The surface that this nanobody covers on RecX, a regulatory protein from Chromobacterium violaceum, is mostly helical and rich in arginine. One part of it offers a proline and a phenylalanine side by side, close to a pair of arginines. Another mixes aromatic rings with long, charged side chains.

The target sequence is: MAAEGKSLKARAAELLSRREYTRQELVRRLAPFADSEDELNAALDELAASNWQSDDRFARQFASSKGTKFGSRRLAQEMRQRGVDSDTIREALSGQDDLASAREQWRKKFGRLPADAAEKARQYRFLAQRGFPADVIRQVLAGGADDDFYED

The nanobody starts as: EVQVVESGGGLVQPGGSLRLSCAASGFTSTSTIEYMGWYRQAPGNQHERVAIITYSGSTFYPDSVKGRFTISRDNAKNTGYLQMNSLKSEDTAVYYCATGADDDFGRFNDYWGQGTQVTVSS

Residues are numbered sequentially along each chain, without an antibody numbering scheme. Every structure and every shift in binding described here is a prediction, not a measurement.

At the start, binder Y35 in CDR1 and I52, T54 and F60 in CDR2 gather around target P32 and F33. Framework R49 hydrogen bonds to the nearby target backbone and pairs with target D35. In CDR3, D102 forms a salt bridge with target R29, F108 lies against target R28 and R29, and R107 engages target E78 and Q81. Binder F105 rests among target F62, F70, R74 and E78. Each variant is built on the working design, the best sequence so far, and judged against it.

As far as predicted binding goes, F105W+N109Y is detrimental. Both changes are in CDR3. The larger tryptophan extends to target K66 and L75, but its backbone loses the hydrogen bond to target R82. The tyrosine only grazes target R28, E78 and Q81, where asparagine had no lasting contact. Binder Y35 gains contacts, while binder R49 loses its bonds to target A34 and D35, and binder R107 its bond to target Q81. These polar losses may outweigh the added packing, though neither change can be blamed alone. The starting design is retained.

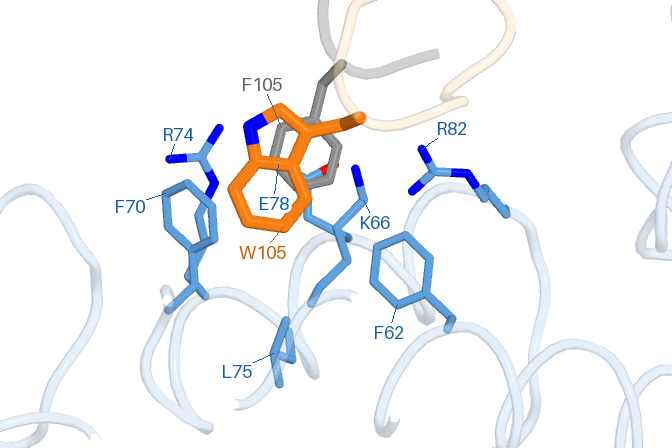
F105W is shown with the old side chain in gray, the new one in orange, and target residues including F62, F70 and R82 in blue. Dashes in these pictures mark polar contacts in a single prediction; the text goes by what most predictions agree on, which may be fewer bonds.

With S31I+F60K+F105W in place, the binder is predicted to slightly outbind the working design. Position 31 in CDR1 has no stable contact before or after. In CDR2, lysine trades the ring's packing against target F33 for a hydrogen bond to that residue's backbone and a salt bridge with target D35. Binder W105 reaches target K66, this time keeping the bond to target R82, and the backbone of binder G106 gains a bond to target R29. The charge pair and the broader ring are both plausible contributors. All three changes enter the working design.

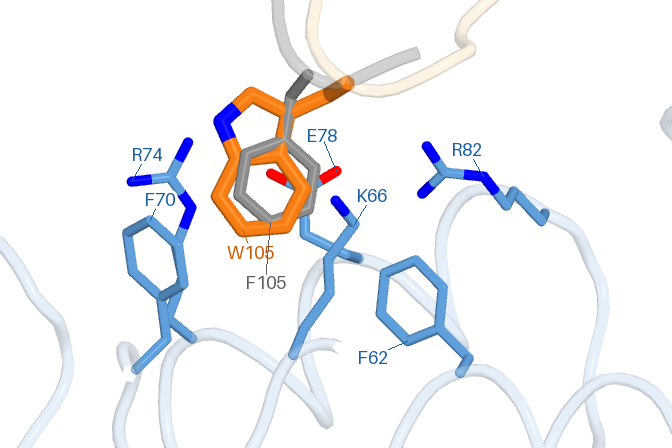
F105W is shown among target F62, K66, F70, R74, E78 and R82.

Were the binder to take on F108D, the expected result would be essentially no change in binding. This CDR3 aspartate forms salt bridges with target R28 and R29, the arginines against which the ring lay, and binder D102 gains one with target R19. However, binder Y35 leaves target P32, and binder R49 loses its bonds to target A34 and D35. Negative charge suits this basic patch, but the gains and losses seem to cancel. The working design keeps F108.

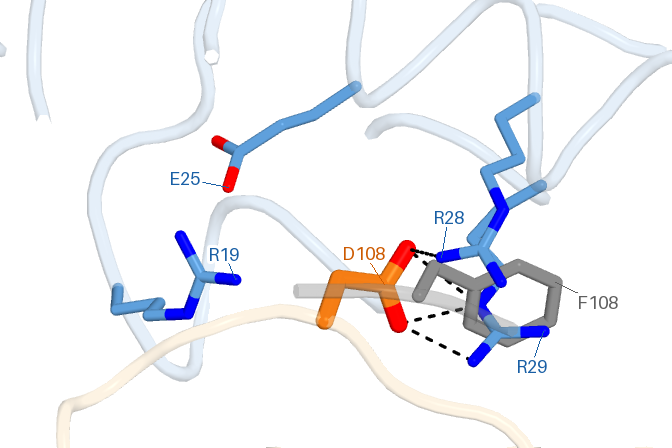
F108D is shown beside target R19, E25, R28 and R29.

When Y55N+D110E is introduced into the working design, predicted binding improves slightly. Neither tyrosine nor asparagine at CDR2 position 55 holds a contact with the target. In CDR3, glutamate keeps the charge of aspartate and adds a methylene group, just brushing target P32, while binder R49 settles against the same proline. These small differences do not clearly explain the gain. Both changes are carried forward.

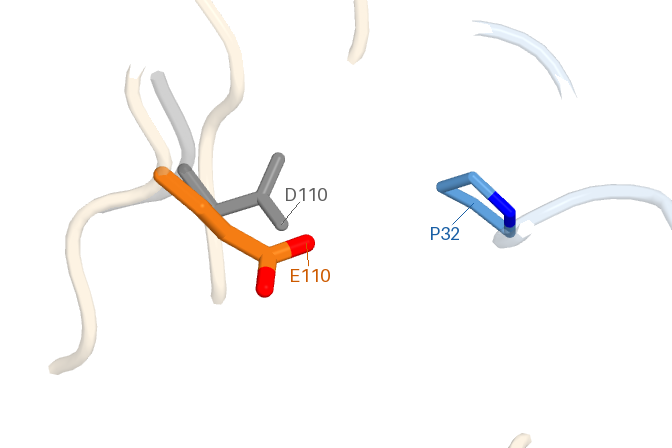
D110E is shown with target P32.

For modelled binding, T59E+G106D+R107V is severely detrimental. Beforehand, binder T59 in CDR2 and G106 in CDR3 make backbone hydrogen bonds to target A3 and R29, respectively. Binder R107 pairs with target E78, despite lying near the positive charge of target R74. The variant cannot be placed reliably on the target, so its contacts are unknown. Valine cannot form the salt bridge, and replacing glycine may restrict the loop's shape, but the effects cannot be separated. The changes are discarded.

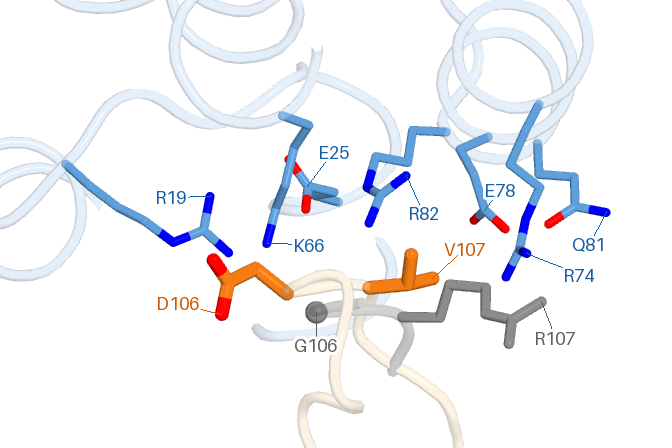
G106D and R107V are shown with target residues including R74, E78, Q81 and R82.

With W105F+R107N in place, the binder is predicted to underperform the working design. Again there is no dependable model of the complex. The tryptophan being replaced spans target F62, K66, F70, R74, L75 and E78, and phenylalanine offers less surface for that job. Asparagine is neutral and much shorter than the arginine that pairs with target E78. Either change could loosen CDR3, and neither is kept.

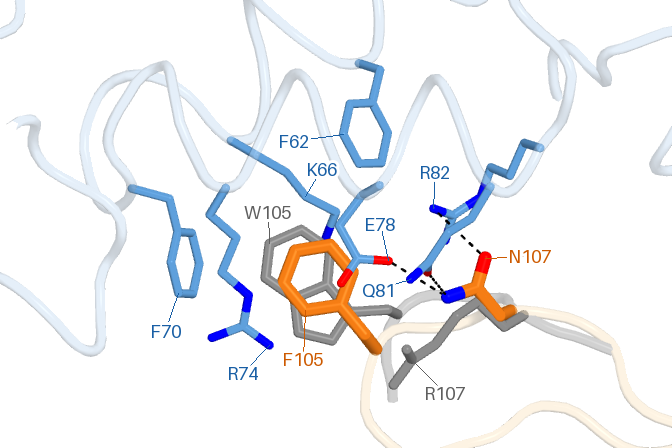
W105F and R107N are shown with target residues including F62, F70, R74 and E78.

Adopting S58Y would leave computed binding about where it is. The CDR2 serine hydrogen bonds to target R11. Tyrosine preserves that bond and lays its ring against target A3, E4, G5, R11 and F33, while binder G106 loses its bond to target R29. Much of the added packing involves the target's N-terminal end, which may be too flexible to reward it. Serine stays.

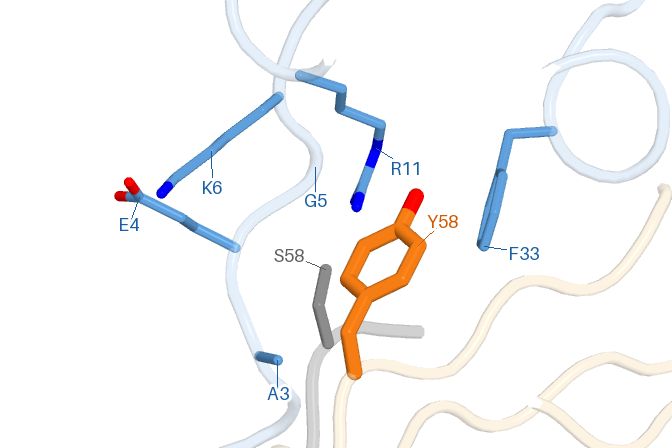
S58Y is shown with target A3, E4, G5, K6, R11 and F33.

When E34D+D104W is introduced, predicted binding is essentially unchanged. Shortening the CDR1 glutamate removes a marginal contact with target R29. In CDR3, an aspartate that skims target K66 becomes a tryptophan resting on target F70. Binder Y35 also gains packing against target F33. The aromatic contacts look chemically suitable, and it is unclear why they bring no net benefit. The pair is not adopted.

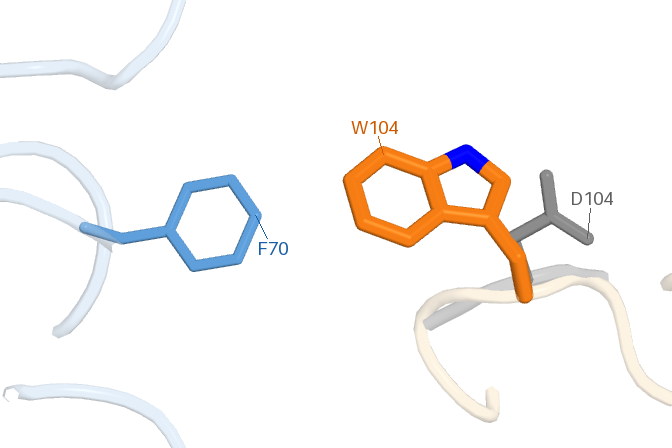
D104W is shown next to target F70.

As far as binding the target goes, I52Y+T54W+R107Q is predicted to be highly detrimental. The compact CDR2 residues I52 and T54 originally fit against target F33, with the isoleucine also touching target P32. Bulky rings may crowd this spot, while glutamine at binder position 107 lacks the charge to pair with target E78. With no trustworthy placement of the variant, both explanations remain conjecture. The working design stands.

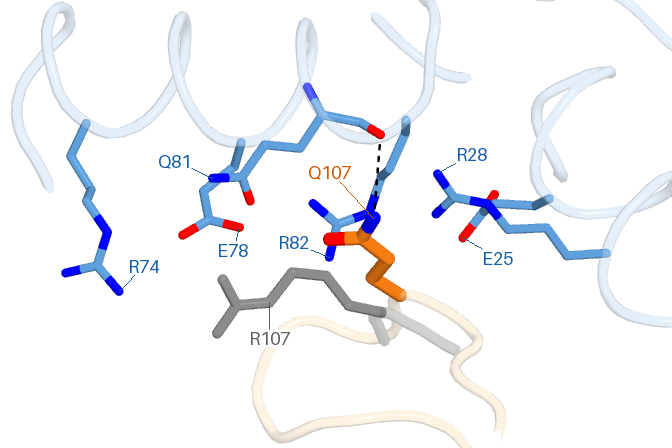
R107Q is shown with target residues including R74, E78, Q81 and R82.

With K60N in place, the modelled binder appears to match the working design. Asparagine gives up the lysine's contacts with target F33 and D35 and hydrogen bonds to target E4 instead. The binder's Y61 and its own K66 also engage that glutamate, through a backbone hydrogen bond and a salt bridge. One polar network seems to substitute for another, and lysine is retained.

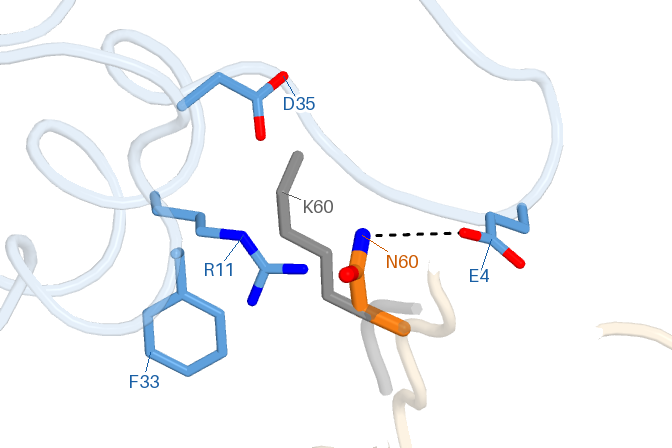
K60N is shown with target E4, R11, F33 and D35.

Were the binder to take on G57K+W105Y, the predicted result would be a loss of binding. The CDR2 glycine lightly touches target A3, whereas lysine finds no stable partner. Tyrosine at binder position 105 keeps target F70 and the backbone bond to target R82, and hydrogen bonds to target R74. It loses the rest of the tryptophan's broad packing. That is a plausible cause, although the lysine also adds positive charge near a basic surface. Both changes are dropped.

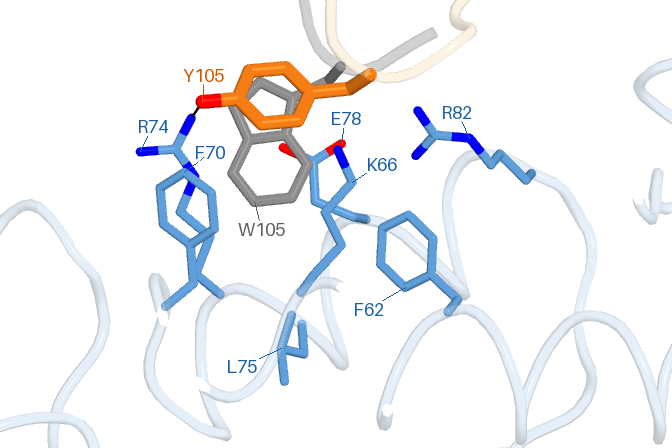
W105Y is shown among target F62, K66, F70, R74, L75, E78 and R82.

When N109Y alone is introduced into the working design, predicted binding improves. The asparagine has no lasting contact and the tyrosine merely grazes target R28, but neighboring binder F108 gains a backbone hydrogen bond to that arginine. The benefit may therefore be indirect, through the positioning of CDR3. The same change was part of the unfavorable first variant, which suggests that its effect depends on the surrounding sequence. It now joins the working design.

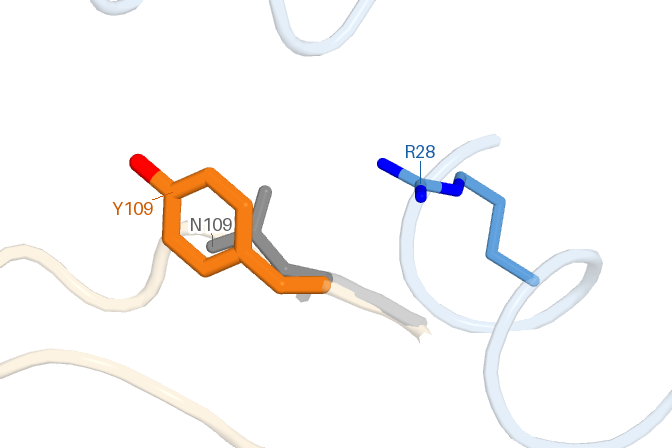
N109Y is shown beside target R28.

In terms of computed binding, K60Y is neutral. Tyrosine forfeits the salt bridge with target D35, but stays against target F33, reaches target G5 and hydrogen bonds to the backbone of target K6. Elsewhere, binder S56 gains a hydrogen bond to target E14, while binder R49, S58 and F108 lose hydrogen bonds. The exchange appears to be even, so lysine remains.

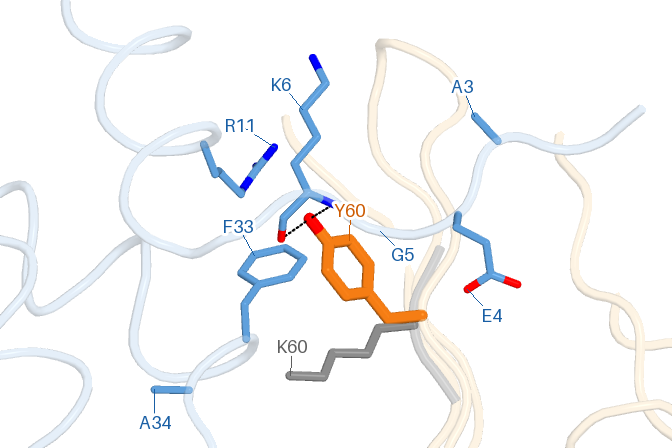
K60Y is shown with target residues including G5, K6, R11 and F33.

With K60F+W105F+Y109N in place, the binder is predicted to fall far short of the working design. These reversions remove the lysine that pairs with target D35, shrink the ring that lies against target F62 and F70, and undo the favorable tyrosine. No reliable bound arrangement emerges. The result supports the three replaced residues as a group without apportioning their value, and the reversions are rejected.

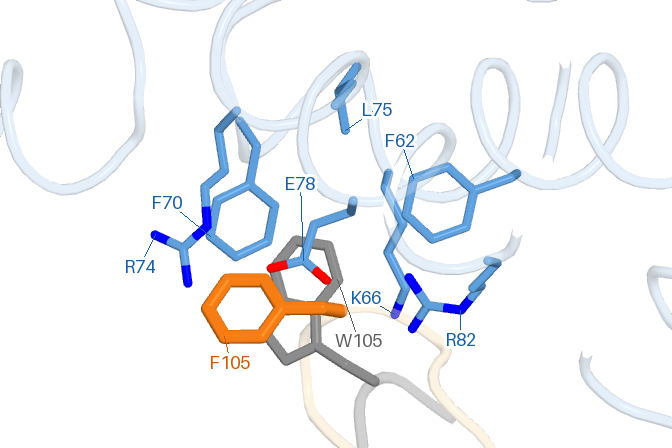
W105F is shown among target F62, K66, F70, R74, L75, E78 and R82.

The best design overall carries S31I+Y55N+F60K+F105W+N109Y+D110E. It is predicted to bind far better than the starting nanobody, with moderate confidence in the modelled interface.

Its sequence is: EVQVVESGGGLVQPGGSLRLSCAASGFTSTITIEYMGWYRQAPGNQHERVAIITNSGSTKYPDSVKGRFTISRDNAKNTGYLQMNSLKSEDTAVYYCATGADDDWGRFYEYWGQGTQVTVSS

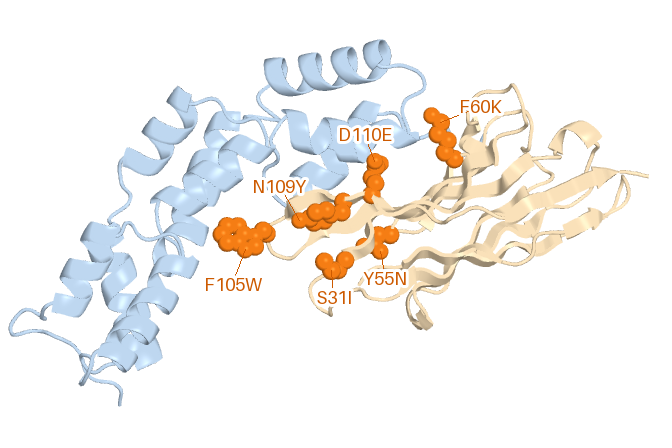
The final complex is shown with the target in pale blue, the binder in pale orange, and side chains that differ from the start as orange spheres.

Against this target, the predictions favor a CDR3 with a broad aromatic side chain at position 105, where tryptophan covers the patch around target F62 and F70. They also favor keeping binder G106 and R107, the latter opposite target E78. Every variant that replaces W105 or R107 fares worse, although each carries other changes too. Target R28 and R29 are met by an acidic binder D102, by backbone hydrogen bonds, and by either phenylalanine or aspartate at binder position 108. Tyrosine at binder position 109 is the only change shown to improve predicted binding on its own.

Around target P32 and F33, the favored arrangement keeps binder Y35 and R49 with compact side chains at 52 and 54. Binder position 60 is more permissive, with lysine, asparagine and tyrosine performing alike. Extra aromatic bulk at binder positions 58 and 104 brings no evident reward. The combinations to avoid, by these predictions, are those that shrink the binder's ring at 105 or remove its positive charge at 107, especially when that charge is lost alongside bulky residues at 52 and 54 or acidic ones at 59 and 106.